# Reading a nanobody interface on ribosomal protein bS6

The binder covers a mostly helical surface of small ribosomal subunit protein bS6, from unclassified Spirochaetota, along with a few neighbouring loop residues. All structures and binding effects here are predicted by computer, not measured in a laboratory.

Target sequence: MRAYEAVLIFRPEGDLLAGGREFVKTLFSGGGCKVLKEEDMGDRLLAYAVKKSKRGFYVFYELEAEPESIHAMDKALKLRNEILKYLFIRKEE

Starting nanobody: QVQLQESGGGLVQPGGSLRLSCAASGTIVEESIMGWYRQAPGKERELVASIISPTRMKYAESVEGRFTISRDNVKNTLYLQMNSLKPEDTAMYYCRDLTNLSWGQGTQVTVSS

Predicted structure:
């Protein structure tokens, strides 16, 4: 298990936000992640449009996961319209 | 479209074994995070096991050591081998493609003396 920080940016529209958040909850649970912290950072203006959205709902996570789980989840996240952008950062040893 | 068809459920005595199968179409099991969930009467669905990669699986604590998730990439099929079954394992069991958020229709497992 390695420590990670993650920022996920969701489409901010009600049903899409709710669906995106449910997807991520399901994915982290089934993908072998332990969620240590989840912090809503809120609806924010993006520096540039992503998937034709100028705004996003930001959520910060602290996770423990195997690197292989992070790779598998990355593949799944790319497929979802509800997720505008995401970043995983491995924390130092 | 993703379609998932479970089979292999049934009535079994405590200590018995069952193997559940989930035939998939419209998705590639090898490329997806796949899982088994169960729902006992009056309870919420819970994750039983997931397979994240060829070498990475996750199990609920209540089933670890007794259940084994696996897949056959040629048949595009997910399996759950359930050994040492207990009455508390009684539930409807569902196959799920967590990558595409698709559910199967479920197969009933009943463990009763």
């Amino acid at each position: 298990m390695r420590a990670y920080e993650a920022v996920l940016i969701f489409r901010p529209e009600g049903d899409l936000l709710a669906g995106g958040r449910e997807f991520v909850k399901t994915l982290f649970s089934g993908g072998g992640c332990k969620v240590l912290k989840e912090e809503d950072m809120g609806d924010r203006l993006l520096a540039y449009a992503v998937k034709k959205s100028k705004r996003g709902f930001y959520v910060f996570y602290e996770l423990e996961a195997e690197p292989e789980s992070i790779h598998a989840m990355d593949k799944a996240l790319k497929l979802r319209n509800e997720i505008l952008k995401y970043l995983f950062i491995r924390k130092e040893e | 479209q993703v379609q998932l068809q479970e089979s292999g459920g049934g009535l079994v005595q405590p200590g018995g074994s069952l193997r559940l199968s989930c035939a998939a179409s419209g998705t590639i099991v090898e490329e997806s995070i796949m899982g088994w969930y169960r729902q006992a009467p009056g309870k919420e669905r819970e994750l039983v096991a997931s397979i994240i990669s060829p070498t990475r699986m996750k199990y609920a604590e209540s089933v670890e050591g007794r259940f084994t998730i696996s897949r056959d990439n040629v048949k595009n099929t997910l399996y759950l081998q359930m050994n040492s079954l207990k009455p508390e394992d009684t539930a409807m069991y569902y196959c799920r493609d967590l990558t595409n958020l698709s559910w199967g229709q479920g197969t009933q497992v009943t463990v009763s003396s």

Numbering is sequential along each chain rather than following an antibody scheme. Every substitution is in the binder, and each mutant is built on and compared with the best design so far.

## Mutant 1

Q: With I to V at position 33, is predicted binding stronger or weaker?

A: Weaker. In CDR1, I33 rests against target A72 and M73; with valine, the modelled pose is uncertain. The shorter side chain may not fill this hydrophobic contact. I33 stays.

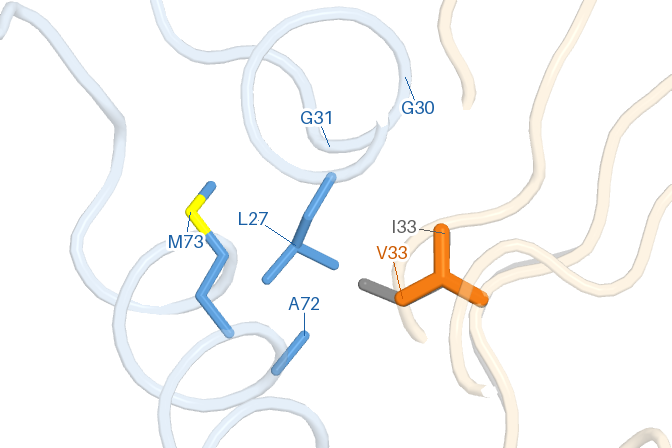
I to V at position 33 near target A72 and M73, with the old side chain gray, the new one orange and target residues blue. Each close-up shows one of several predicted models, with close polar atoms joined by dashes; the text follows the consensus of the predictions, so the two can differ.

## Mutant 2

Q: Does R to L at position 56 diminish predicted binding?

A: No, it enhances it. In CDR2, R56 lies against target E66, while leucine touches both E66 and E68. Despite these acidic neighbours, nonpolar packing seems more useful here than positive charge. L56 is carried forward.

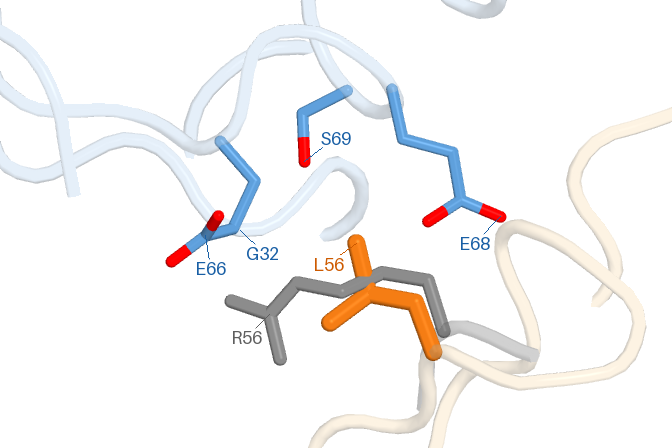
R to L at position 56, near target E66 and E68.

## Mutant 3

Q: Could L to N at position 98 weaken the interaction?

A: Yes, it is predicted to weaken it greatly. In CDR3, L98 covers target T26 and G30, whereas asparagine touches L27. Binder R96 gains contact with T26, but binder K58 loses its hydrogen bond to the target S29 backbone. A polar amide probably suits this snug site poorly. L98 stays.

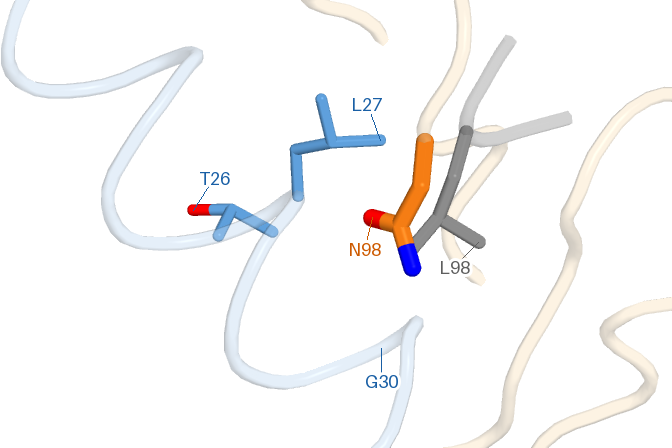
L to N at position 98, near target T26, L27 and G30.

## Mutant 4

Q: Consider S to D at position 53. Does it raise, lower or preserve predicted binding?

A: It lowers it sharply. In CDR2, S53 touches and hydrogen-bonds to target E68; aspartate yields no reliable pose. Replacing a hydroxyl donor with a negative charge likely repels the glutamate. S53 stays.

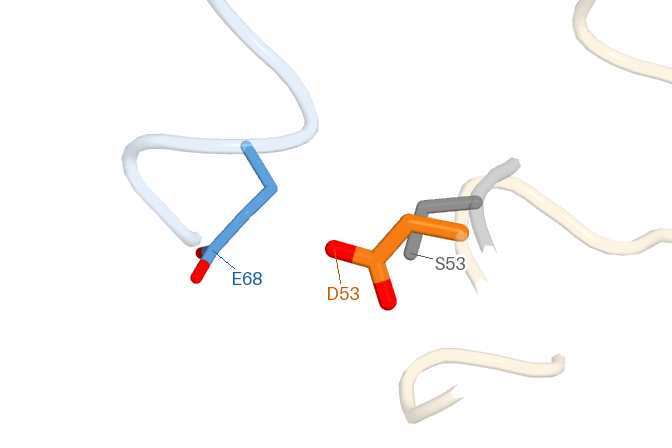
S to D at position 53, near target E68.

## Mutant 5

Q: Would ordering L to H at position 56 give me a better binder?

A: No, the prediction is a worse one. Histidine keeps leucine's contact with target E66 and adds a hydrogen bond to S69, but loses E68. The new bond apparently cannot repay the lost packing. L56 stays.

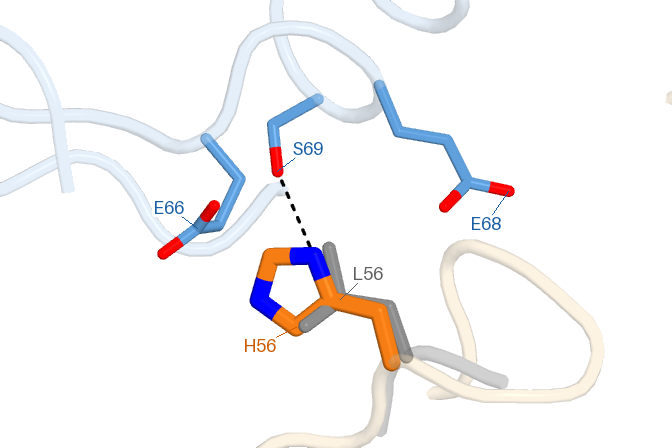
L to H at position 56, near target E66, E68 and S69.

## Mutant 6

Q: What is the predicted binding consequence of T to V at position 55?

A: Negligible. In CDR2, T55 hydrogen-bonds to target E68; valine, similar in shape but lacking the hydroxyl, only grazes it. That bond appears dispensable. With nothing gained, T55 stays.

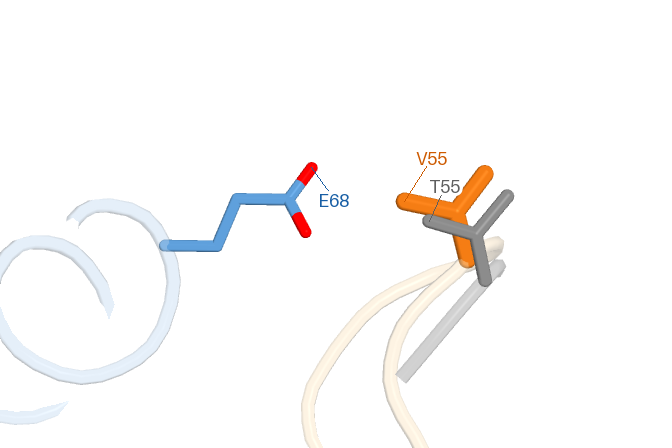
T to V at position 55, near target E68.

## Mutant 7

Q: Which word fits predicted binding after I to H at position 52, stronger or weaker?

A: Weaker, by a wide margin. In CDR2, I52 sits against target G31; with histidine, the binder cannot be placed reliably. Glycine exposes the target's backbone, which a branched aliphatic group may fit better than a polar ring. I52 stays.

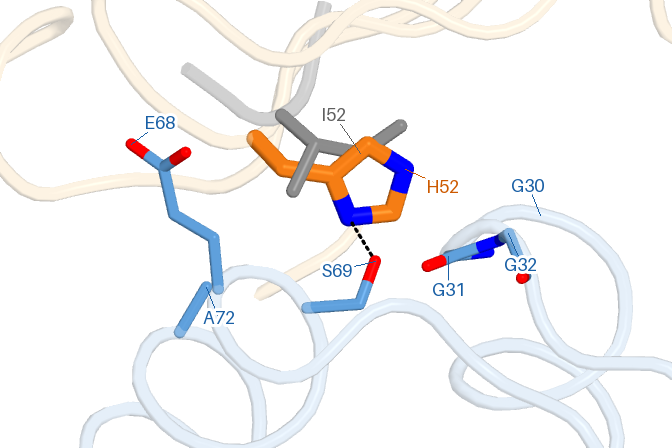
I to H at position 52, near target G31, S69 and A72.

## Mutant 8

Q: Is modelled binding diminished by L to M at position 101?

A: No, it is greatly enhanced. In CDR3, L101 contacts target F23 and R80 at this stage; methionine contacts E22, F23 and T26. Its flexible, unbranched chain probably lies better along that helix. M101 is carried forward.

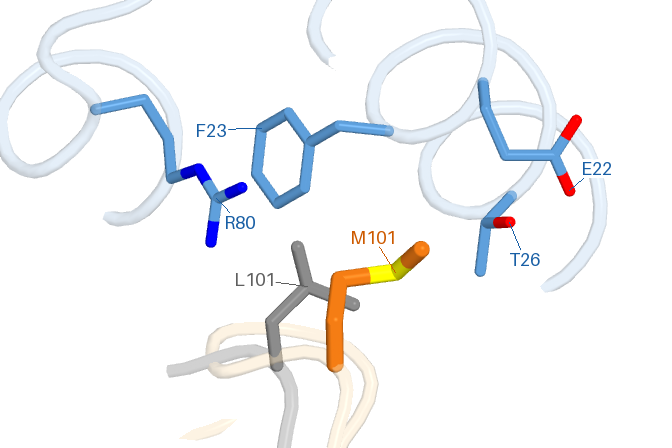
L to M at position 101, near target E22, F23, T26 and R80.

## Mutant 9

Q: Could V to I at position 29 weaken the interaction?

A: Unlikely; predicted binding stays similar. Neither side chain at this CDR1 position makes steady target contact here, so the extra carbon presumably has little to act on. V29 stays.

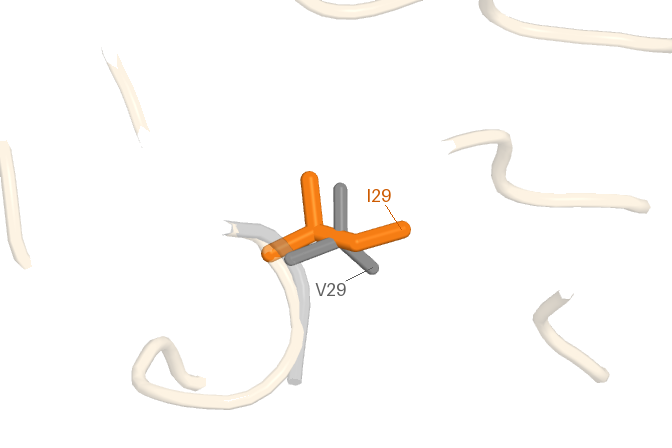
V to I at position 29, with no target residue close enough to draw.

## Mutant 10

Q: Take S to R at position 53. Does predicted binding rise, fall or hold?

A: It falls. Arginine lies against target E68 and A72, and binder I33 gains contact with target M73, but serine's hydrogen bond to E68 disappears. Opposite charge seems a poor replacement for a well-placed hydroxyl. S53 stays.

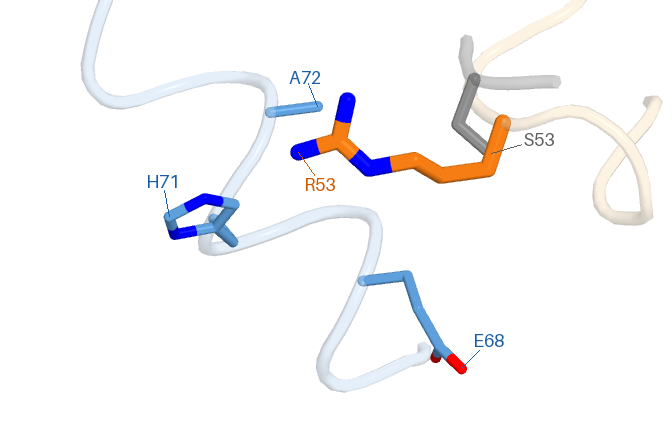
S to R at position 53, near target E68, H71 and A72.

## Mutant 11

Q: Would I get a better binder by ordering E to D at position 31?

A: No, a roughly equivalent one is predicted. Both acids at this CDR1 position only brush target K75, so shortening the chain while keeping its charge likely changes little. E31 stays.

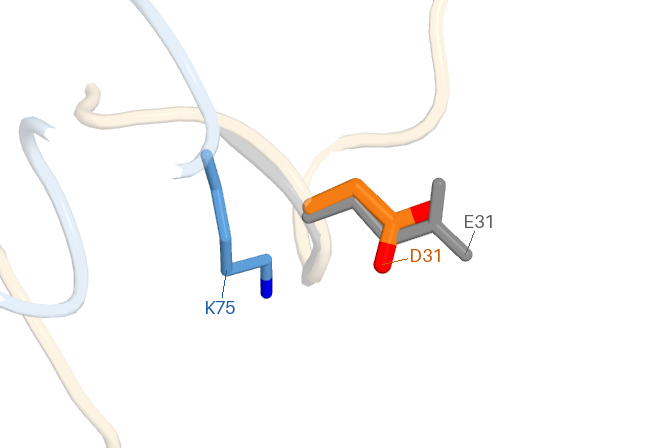
E to D at position 31, near target K75.

## Mutant 12

Q: What word sums up predicted binding after L to F at position 56?

A: Decline, and a steep one. L56 now touches target E66, E68 and S69. Phenylalanine loses S69, and binder M101 loses target E22. With histidine also faring worse, rings seem to fit this site less well than leucine. L56 stays.

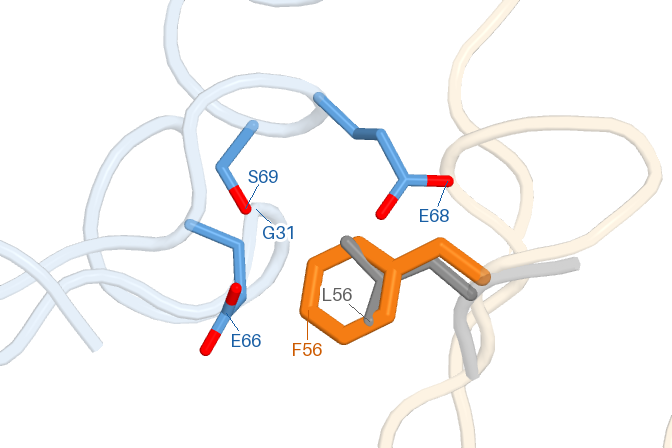
L to F at position 56, near target E66, E68 and S69.

## Mutant 13

Q: Stronger or weaker: what is predicted for binding with E to K at position 30?

A: Stronger. Neither residue at this CDR1 position steadily touches the target. Elsewhere, binder V29 gains contact with target L79, binder I33 with target M73, and the binder T99 backbone hydrogen-bonds to target R80. The charge reversal may act indirectly, by shifting the loop or the pose. K30 is carried forward.

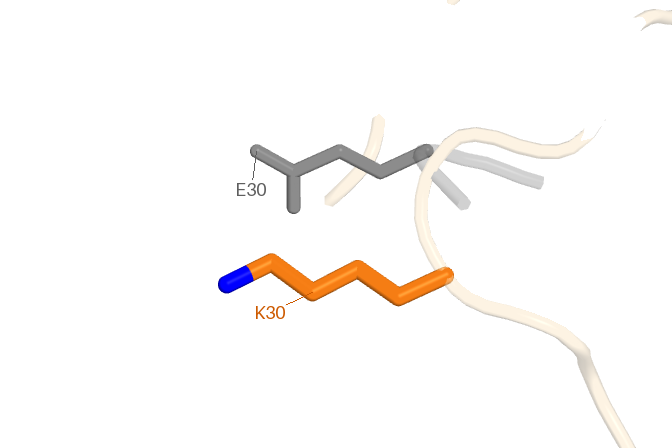
E to K at position 30, with the old binder laid onto the new pose and no target residue close enough to draw.

## Mutant 14

Q: Is predicted binding diminished with R to K at position 96?

A: No, it is essentially undiminished. In CDR3, R96 skims target T26, and lysine touches it more fully. Both are long and positive, which may make them interchangeable here. R96 stays.

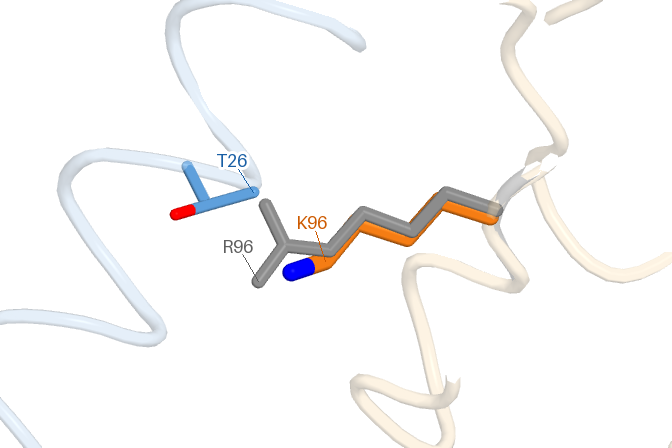
R to K at position 96, near target T26.

## Mutant 15

Q: Might I to G at position 52 weaken the interaction?

A: Yes, severely, according to the prediction. I52 nestles against target G31 and S69; glycine leaves the pose unresolved. Removing the side chain probably opens a gap and loosens CDR2. I52 stays.

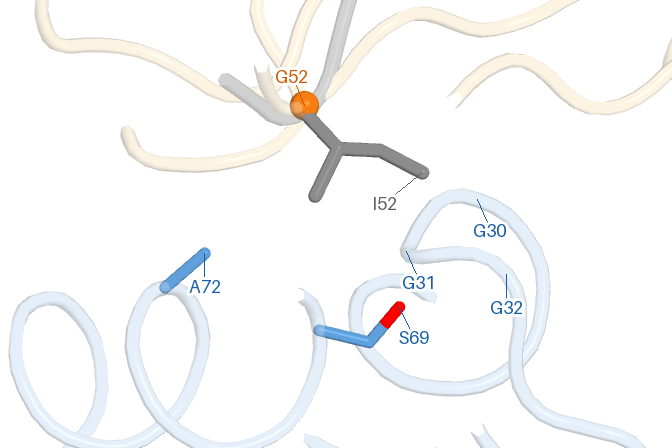
I to G at position 52, near target G31, S69 and A72.

## Mutant 16

Q: Consider S to K at position 53. Is predicted binding raised, lowered or preserved?

A: Lowered substantially. Lysine touches target E68, but the hydrogen bonds to it from binder positions 53 and 55 both vanish. Binder V29 also loses target L79, and binder T99 its bond to target R80. All three replacements suggest that this site favors a small, neutral donor. S53 stays.

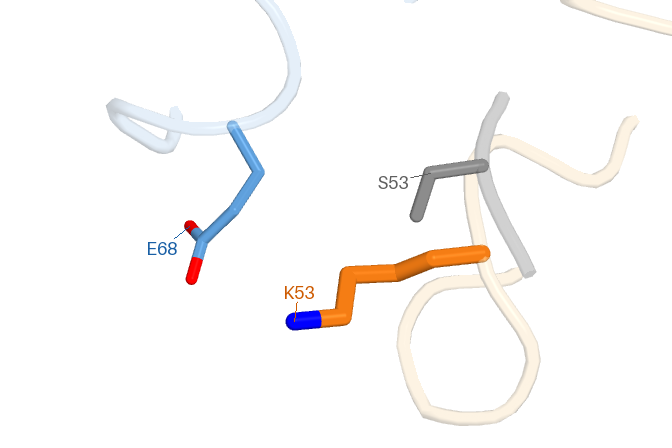
S to K at position 53, near target E68.

## Mutant 17

Q: Would ordering R to T at position 96 give me a better binder?

A: No, a much worse one is predicted. Threonine lacks even arginine's light touch on target T26. Binder L47 gains contact with target G30, but binder V29, T99 and M101 lose their links to target L79, R80 and E22, respectively. Since lysine is tolerated, length or positive charge may support the wider pose. R96 stays.

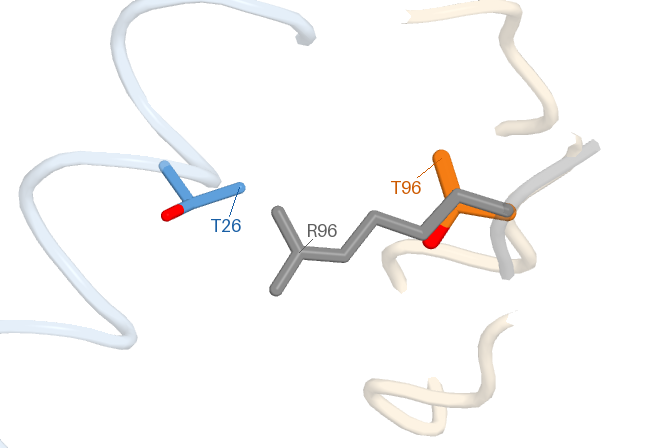
R to T at position 96, near target T26.

## The resulting design

The best design overall is mutant 13, which carries R to L at position 56, L to M at position 101 and E to K at position 30. It is predicted to bind far better than the starting nanobody, with a confidently modelled interface.

Final sequence: QVQLQESGGGLVQPGGSLRLSCAASGTIVKESIMGWYRQAPGKERELVASIISPTLMKYAESVEGRFTISRDNVKNTLYLQMNSLKPEDTAMYYCRDLTNMSWGQGTQVTVSS

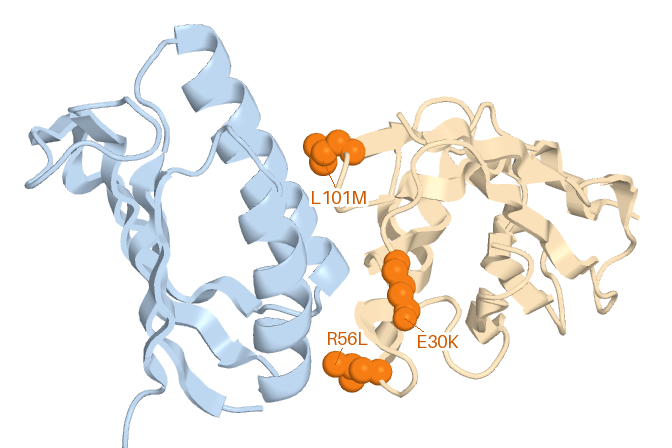
The whole final complex, with the target pale blue, the binder pale orange and the side chains that differ from the start as orange spheres.

## What this target wants

The predictions favor aliphatic side chains across the core of the interface: binder I33 on target A72 and M73, I52 on target G31 and S69, L56 on target E66, E68 and S69, L98 on target T26 and G30, and flexible M101 along target E22, F23 and T26.

They also favor a small hydroxyl at binder position 53 for target E68, a long basic residue at 96, and lysine over glutamate at 30. Binder S50 and K58 hydrogen-bond to the target backbone at G30 and S29, and the binder T99 backbone to target R80, though these positions remain untested. Binder positions 29, 31 and 55 tolerate the conservative changes tried, although 29 and 31 are tested only before the final model shows V29 on target L79 and E31 in a salt bridge with target K75.

In the binder, the predictions argue against shrinking 33, 52 or 96, putting histidine at 52 or a ring at 56, making 98 polar, and placing either charge at 53.